# A helical minibinder on the strands of an iron-sulfur cluster assembly protein

The binder covers a patch of strands and adjoining loops on an iron-sulfur cluster assembly protein from Planktomarina temperata. Valines and alanine give this surface a nonpolar floor, with arginines and acidic residues around it. All structures and outcomes here are model predictions, and experiments could show otherwise.

Target: MPIDRSDILAALARLQLPDGGDLVSRDFIRAVVVEGEAVRFVIEAPTPEIALKLADIRAAAEQIVMQLDGVSSVTAVVTAHEQKAAPPNLKVGGHPKPQDGPLKVPGVNRVVAIASGKGGGG

Starting binder, 87 residues in three helices: GGAKAYLRLAQMMQLMMFQMPIMRYIRRMKDIERLEEELEDLKEDLKKSKSKMLRMVLRGIIRSLKREIRMLRFRRRLRRRARRRNQ

Backbone model:
């Protein structure tokens, strides 16, 4: 069975947000498109403040959809209604100094809740 | 002045990169029923969307879907006519 929108939404609904609810129940999911094994969607935050908090959630959402059978790539974009965020950080990217350190602690298996449901058998 | 414009340009580029593969895929899809389902889903998403750039992207995708569905329906009618003539 090819994967469809409802499968993707069901998977996204399993990702609980820190403030309660999920991306689907909070009605943040837009523009879900399935292109064979590629999935794309937009997360539209109601404010720029919420969009900033969703950066880590975007990555987790991509991972949970990637685990669905028949999905080989996932792209999620976060957008917000008119952003008044701080000045942009144009210095993104190619500066690999560890001054800010890694975004996550090494050994990033903290999202193993899904895997440990199996008892770690791999 | 430039910080706000730069953020909007970056967001626009992200959304354009988002939509371009979708446009290519729509032209390769042959399943009219699946395209019609996606069209209706995206129409509902457009109603809910508040970002001007997201709405622009969704309208573009919806336009492409409508055009492709129309073309596929036309081709299906031609094939059905050809089969009836061969009987």
């Amino acid at each position: 069975m090819p994967i469809d929108r409802s499968d993707i939404l069901a998977a996204l609904a399993r990702l609980q947000l820190p403030d309660g609810g999920d991306l689907v129940s909070r009605d943040f999911i837009r523009a879900v498109v399935v292109e064979g094994e590629a999935v794309r969607f937009v997360i539209e935050a109601p404010t720029p403040e919420i969009a900033l908090k969703l950066a880590d959630i975007r990555a987790a959402a991509e991972q949970i959809v990637m685990q669905l059978d028949g999905v080989s790539s996932v792209t999620a974009v976060v957008t917000a209604h008119e952003q008044k965020a701080a000045p942009p950080n144009l210095k993104v990217g190619g500066h690999p100094k560890p001054q800010d350190g890694p975004l996550k602690v090494p050994g990033v298996n903290r999202v193993v809740a899904i895997a440990s449901g199996k008892g770690g058998g791999g | 002045g430039g910080a706000k414009a730069y953020l909007r340009l970056a967001q626009m580029m992200q959304l354009m990169m988002f939509q371009m593969p979708i446009m290519r895929y729509i032209r390769r899809m042959k399943d009219i029923e699946r395209l019609e389902e996606e069209l209706e889903d995206l129409k509902e998403d457009l109603k809910k969307s508040k970002s001007k750039m997201l709405r622009m992207v969704l309208r573009g995708i919806i336009r492409s879907l409508k055009r492709e569905i129309r073309m596929l329906r036309f081709r299906r009618r031609l094939r059905r006519r050809a089969r009836r003539r061969n009987q």

Each trial alters the parent, meaning the best design so far.

## The central strands and their rim

Trial 1 changes leucine 15 to tyrosine and leucine 54 to alanine. In helix 1, Leu15 grazes target Val42 and Val77; in helix 3, Leu54 rests against target Arg30, Val42, Glu44 and Thr79. Introduced into this binder, the pair is a large setback for predicted binding. No reliable pose emerges. Alanine may leave a hollow, or tyrosine may crowd the strands.

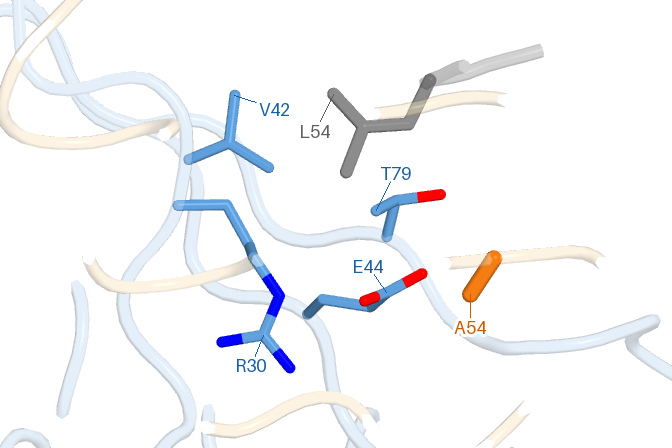
Leucine 54 to alanine on the parent's pose, near target Arg30, Val42, Glu44 and Thr79, with the old side chain gray, the new one orange and target residues blue. Each close-up shows one of several predicted models, with close polar atoms joined by dashes; the text follows the consensus of the predictions, so the two can differ.

Trial 2 changes phenylalanine 18 to leucine and aspartate 41 to methionine. Phe18, in helix 1, spans target Ala31, Arg40, Phe41, Val42 and Val77, while Asp41, in helix 2, meets target Arg5. The modelled variant engages the target far less strongly than the parent. Its placement is uncertain, and lost charge beside Arg5 or a poorer central fit could be responsible.

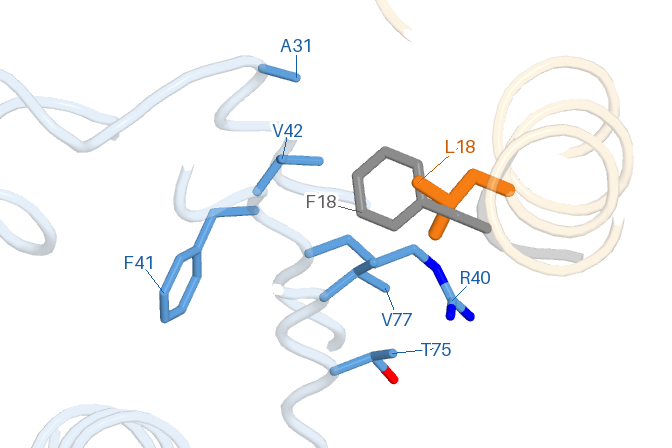
Phenylalanine 18 to leucine on the parent's pose, among target Ala31, Arg40, Phe41, Val42 and Val77.

Trial 3 changes arginine 8 to glutamate and isoleucine 22 to methionine, both in helix 1. Arg8 brushes target Glu82. Ile22 contacts target Val33 and Arg40, and its backbone hydrogen-bonds to Glu35. The pair is strongly unfavorable for predicted binding. The binder finds no dependable position, perhaps through repulsion from Glu82 or loss of isoleucine's compact, branched shape.

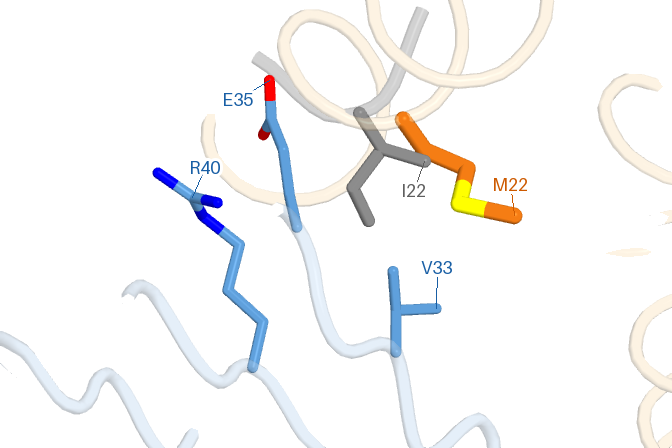
Isoleucine 22 to methionine, beside target Val33, Glu35 and Arg40.

Trial 4 changes isoleucine 22 to aspartate, lysine 48 to glutamine and leucine 54 to arginine. Ile22 and Leu54 cover the strands, and Lys48, in helix 2, forms a salt bridge with target Asp27 and contacts Arg30. This variant should bind far less tightly than the parent. It has no trustworthy pose, plausibly because it charges two nonpolar positions while giving up a salt bridge.

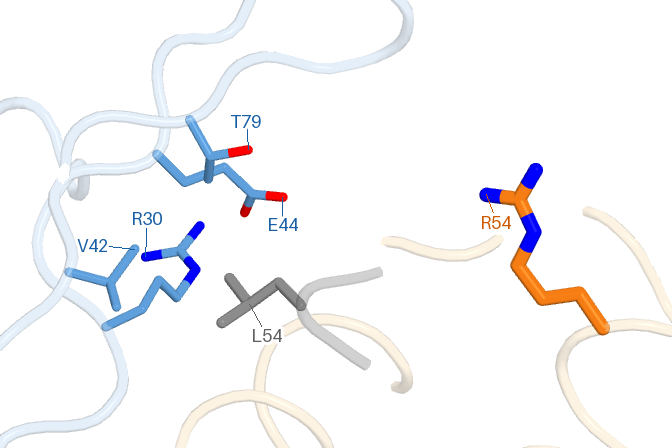
Leucine 54 to arginine on the parent's pose, near target Arg30, Val42, Glu44 and Thr79.

## The outer helix surfaces and the Arg30 loop

Trial 5 changes leucine 7 to glutamine in helix 1 and leucine 78 to glutamate in helix 3. Neither leucine keeps in contact with the target. The pair is expected to improve binding, and the variant becomes the parent. The new residues also stay clear, so contacts do not explain the gain. Polar side chains may simply suit these positions better.

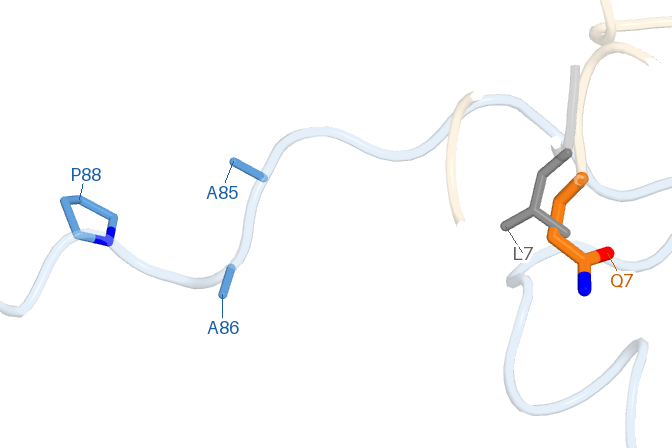
Leucine 7 to glutamine, with target Ala85, Ala86 and Pro88.

Trial 6 changes lysine 48 to glutamate, serine 49 to methionine and leucine 54 to glutamine. Lys48 pairs with target Asp27, the loop residue Ser49 skims target Arg30 and Glu44, and Leu54 touches both of those and Val42. Together, the changes are a large setback for predicted binding. No credible pose remains. Glutamate may repel Asp27, and glutamine may cover Val42 poorly.

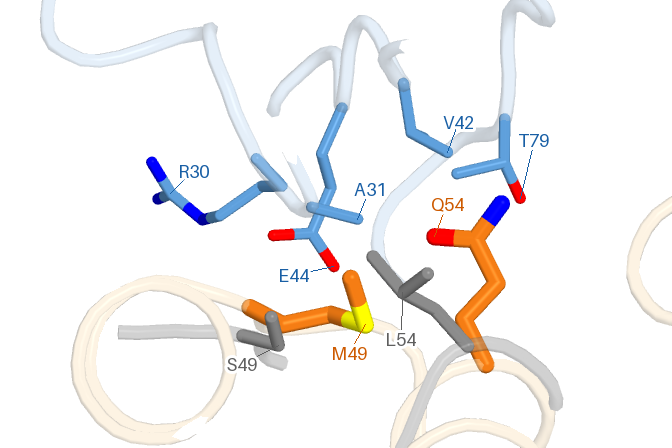
Leucine 54 to glutamine and serine 49 to methionine on the parent's pose, near target Arg30, Val42 and Glu44.

## Around Val33 and Ala31

Trial 7 changes tyrosine 25 to methionine, glutamate 38 to leucine and lysine 52 to leucine. Tyr25, in helix 1, lies against target Glu35. Glu38, in helix 2, only brushes target Val32, Val33 and Val34, and Lys52, in helix 3, touches target Glu82. The modelled variant engages the target far more strongly than the parent and replaces it.

Met25 reaches target Val33, Glu35, Ala38 and Arg40, Leu38 settles on Val33, and Leu52 makes no lasting contact. The backbones of binder Met17 and Phe18 gain hydrogen bonds to Arg40, and binder Arg28 meets Glu35, though Ile22 and Leu42 give up some contacts. Better nonpolar cover around Val33 is a likely reason, but no change is tested alone.

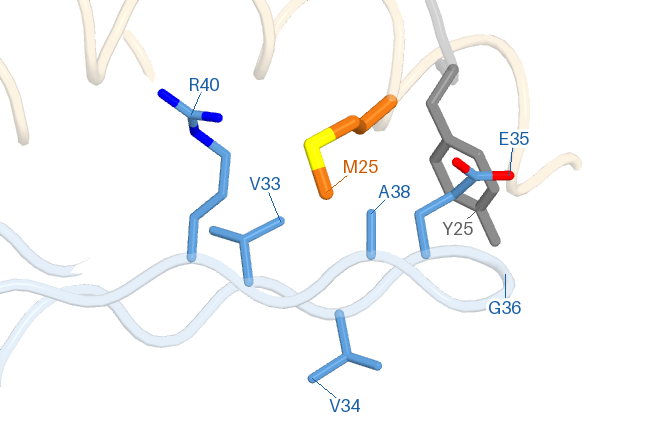
Tyrosine 25 to methionine, among target Val33, Glu35, Ala38 and Arg40.

Trial 8 changes aspartate 45 to glutamate and leucine 58 to methionine. Asp45, in helix 2, forms a salt bridge with target Arg5, touches Arg30 and hydrogen-bonds to the Ala31 backbone. Leu58, in helix 3, also rests on Ala31. The pair is strongly unfavorable for predicted binding. Glu45 keeps aspartate's contacts, but Met58 leaves Ala31 and the backbone bonds to Arg40 vanish. The longer side chains may unseat the helices.

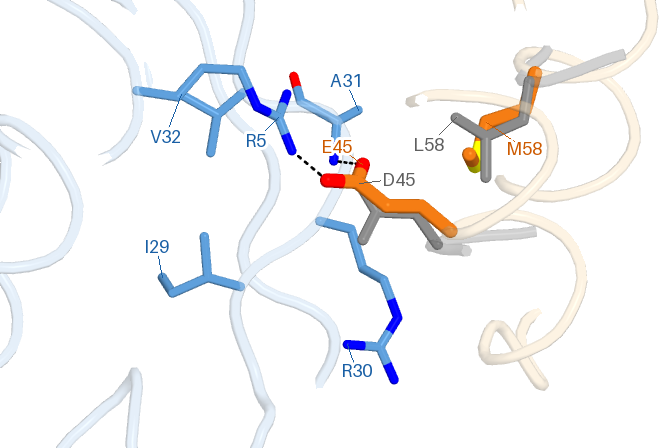
Aspartate 45 to glutamate and leucine 58 to methionine, near target Arg5, Arg30 and Ala31.

Trial 9 changes glutamine 14 to serine and leucine 38 to phenylalanine. Gln14, in helix 1, grazes target Val77 and Val78, and Leu38 covers target Val33. This variant should bind far less tightly than the parent. Ser14 still skims Val77 and Phe38 touches Val33, but the backbone bonds to Arg40 go, as does the packing of binder Gln11 against target Thr79. The bulkier ring may shift the binder.

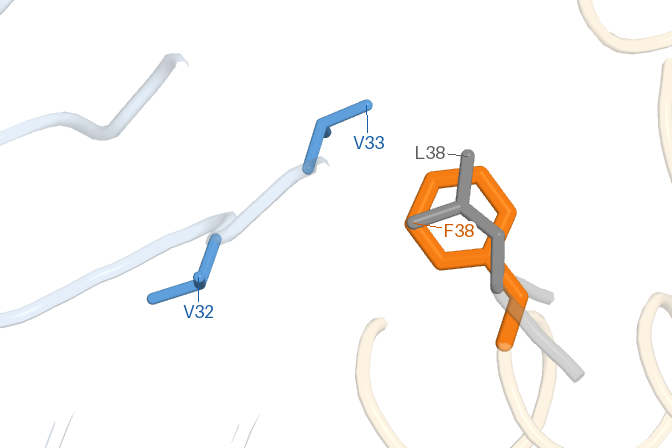
Leucine 38 to phenylalanine, beside target Val32 and Val33.

## The Val77 strand and the Glu44 edge

Trial 10 changes glutamine 14 to tryptophan and phenylalanine 18 to glutamine. Gln14 sits lightly by target Val77, while Phe18 spreads from target Ala31 across Val42 to Val77. The pair is expected to leave binding about as is, so the parent stays. Trp14 lies against Val77, and Gln18 touches Val77 and hydrogen-bonds to Arg40. Binder Gln7, Arg8 and Leu15 gain contacts, which may offset the lost ring.

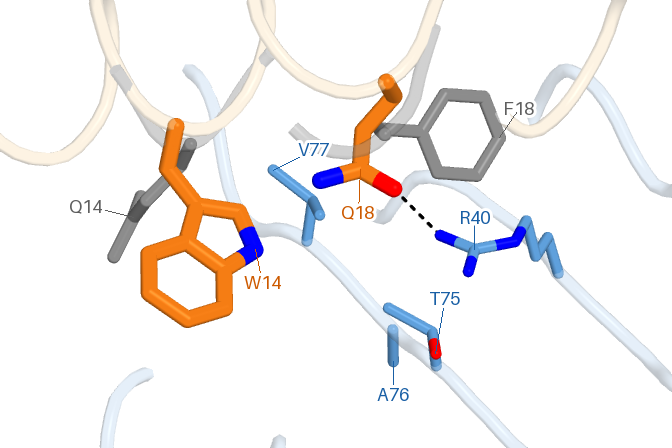
Phenylalanine 18 to glutamine and glutamine 14 to tryptophan, with the parent laid onto the new pose near target Arg40 and Val77.

Trial 11 changes glutamine 11 to alanine and serine 51 to threonine. Gln11, in helix 1, hydrogen-bonds to target Thr79 and the Val78 backbone. The backbone of loop residue Ser51 bonds to target Glu44. In this binder, the pair is a setback for predicted binding. Thr51 adds contacts with target Glu44, Ala80 and His81, but Ala11 merely brushes Val78 and the backbone bonds to Arg40 disappear. The loop's gains apparently cannot make up for a looser helix 1.

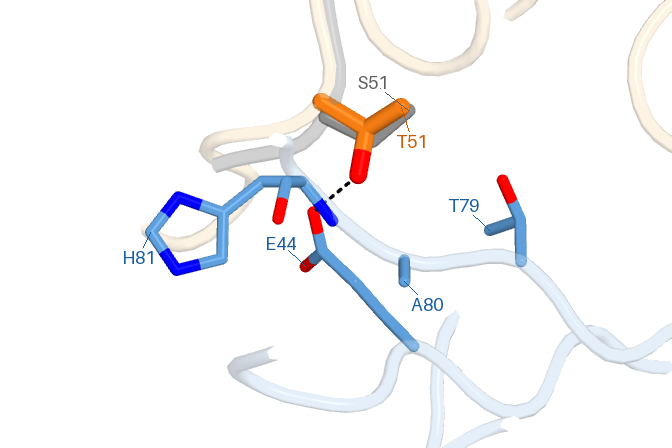
Serine 51 to threonine, with the parent laid onto the new pose near target Glu44, Ala80 and His81.

Trial 12 changes serine 49 to asparagine and leucine 54 to valine. Ser49 skims target Arg30 and Glu44, while Leu54 touches both, along with Val42 and Thr79. The modelled variant engages the target far less strongly than the parent. Asn49 hydrogen-bonds to Glu44, but the backbone of binder Lys50 stops doing so, and Val54 loses Arg30 and Val42. Valine seems too short, though the altered loop may share the cost.

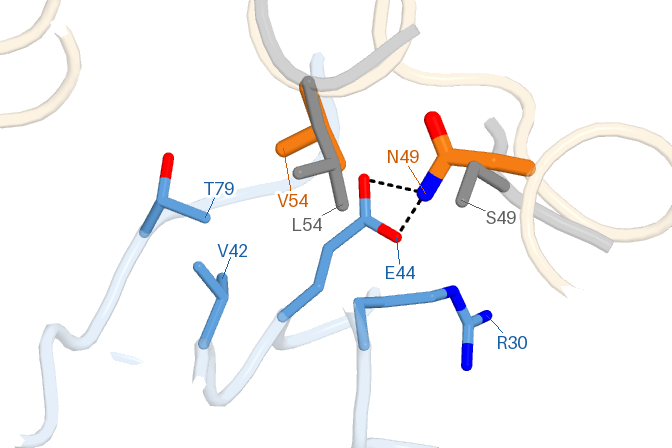
Leucine 54 to valine and serine 49 to asparagine, near target Arg30, Val42, Glu44 and Thr79.

## The helix 2 face and its neighbors

Trial 13 changes leucine 38 to isoleucine and aspartate 41 to glutamate. Leu38 contacts target Val33, and Asp41 contacts target Arg5. The pair is unfavorable for predicted binding. Glu41 still meets Arg5, whereas Ile38 falls away from the target. Branching close to the backbone may suit position 38 poorly.

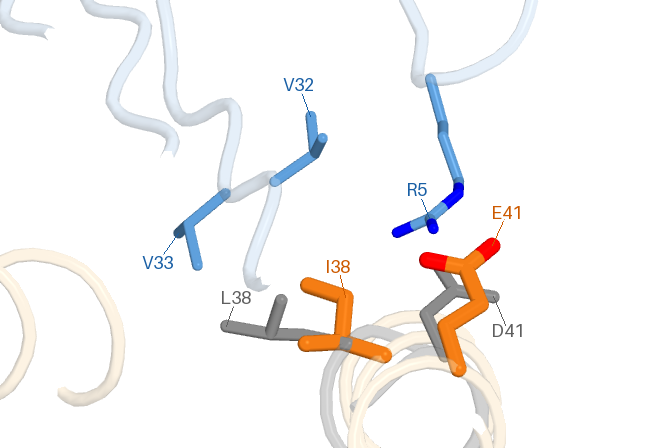
Aspartate 41 to glutamate and leucine 38 to isoleucine, near target Arg5, Val32 and Val33.

Trial 14 changes methionine 29 to asparagine, leucine 38 to valine and serine 49 to lysine. Met29, in helix 1, touches target Glu35, Leu38 covers target Val33, and Ser49 lies close to target Arg30 and Glu44. This variant should bind far less tightly than the parent. Val38 keeps Val33 and the Lys49 backbone bonds to Arg30, but Asn29 loses contact, binder Met25 leaves Val33, and the backbone bonds to Arg40 go. Shorter side chains may loosen this end of the interface.

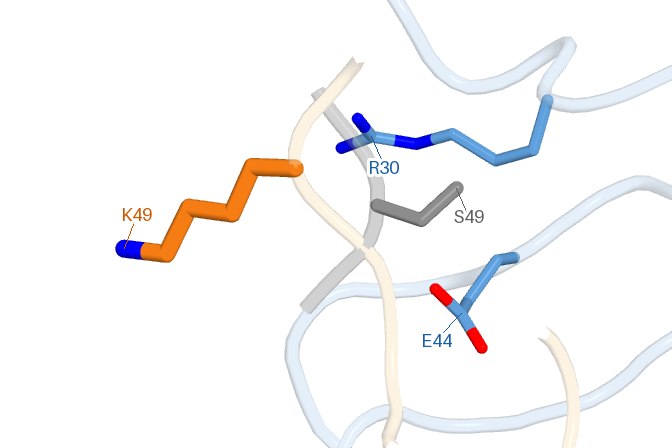
Serine 49 to lysine, beside target Arg30 and Glu44.

## Across Val77, Val42 and Ala31

Trial 15 changes glutamine 14 to glutamate, phenylalanine 18 to methionine and arginine 75 to tyrosine. Gln14 grazes target Val77 and Val78, Phe18 covers the central strands, and Arg75, in helix 3, stays off the target. The changes are expected to leave binding about as is, and the parent is kept. Glu14 touches Val77 and forms a salt bridge with target Arg58, Met18 retains Arg40, Val42 and Val77, and Tyr75 stays clear. The new bridge may balance the narrower central contact.

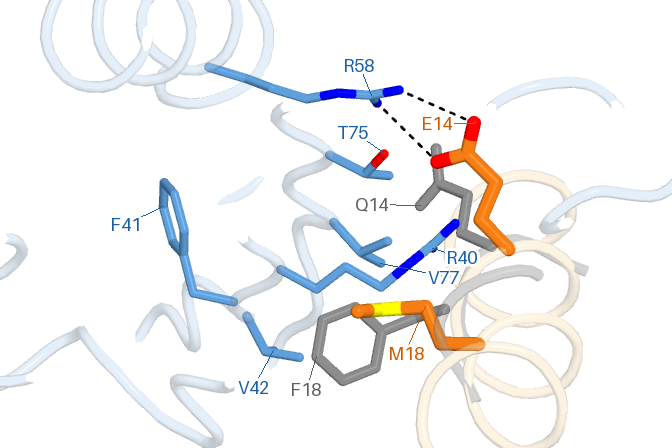
Phenylalanine 18 to methionine and glutamine 14 to glutamate, with the parent laid onto the new pose near target Arg40, Val42, Arg58 and Val77.

Trial 16 changes glutamine 14 to leucine and leucine 42 to tryptophan. Gln14 borders target Val77 and Val78, and Leu42, in helix 2, rests on target Ala31. Introduced together, they are a large setback for predicted binding. Leu14 contacts Val42 and Val77, and Trp42 contacts Ala31 and Val33, but the pose shifts and Phe18 loses Val77 and its backbone bond to Arg40. Tryptophan may be too bulky for the space over Ala31.

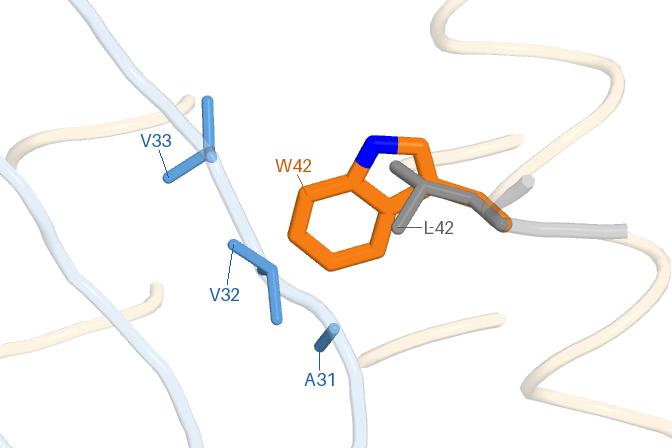
Leucine 42 to tryptophan, beside target Ala31, Val32 and Val33.

## The interface as a whole

The best design is the trial 7 variant, carrying Gln7, Met25, Leu38, Leu52 and Glu78. It has a confidently modelled interface and is predicted to bind far better than the start.

Final binder: GGAKAYQRLAQMMQLMMFQMPIMRMIRRMKDIERLEELLEDLKEDLKKSKSLMLRMVLRGIIRSLKREIRMLRFRRRERRRARRRNQ

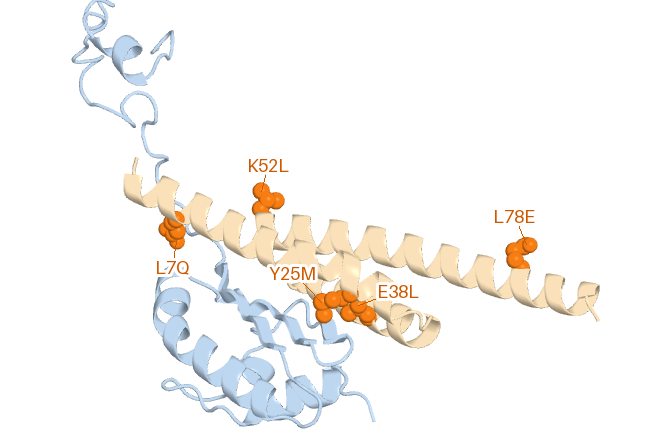
The final complex, with the target pale blue, the binder pale orange and side chains that differ from the start as orange spheres.

Since every trial combines changes, preferences at single positions are inferences. The predictions favor medium-sized nonpolar side chains over the target's floor: binder Ile22, Met25 and Leu38 around Val33, Leu42 and Leu58 on Ala31, and Leu54 across Val42. Phe18 makes broad central contact, yet glutamine or methionine can serve there when position 14 gains contacts too.

At the rim, they favor complementary charges and hydrogen bonds: binder Asp41 and Asp45 by target Arg5, Lys48 by Asp27, Arg28 by Glu35, and Gln11 by Val78 and Thr79. Binder backbone bonds to Arg40 and Glu44 also appear worth preserving, as do the polar residues at 7 and 78.

They disfavor shortening or adding polarity at binder position 54, reshaping Leu38, enlarging Ser49 or Leu42, and removing the positive charge at 48. An extra local contact seems to help little when it disturbs the way helix 1 sits on the strands.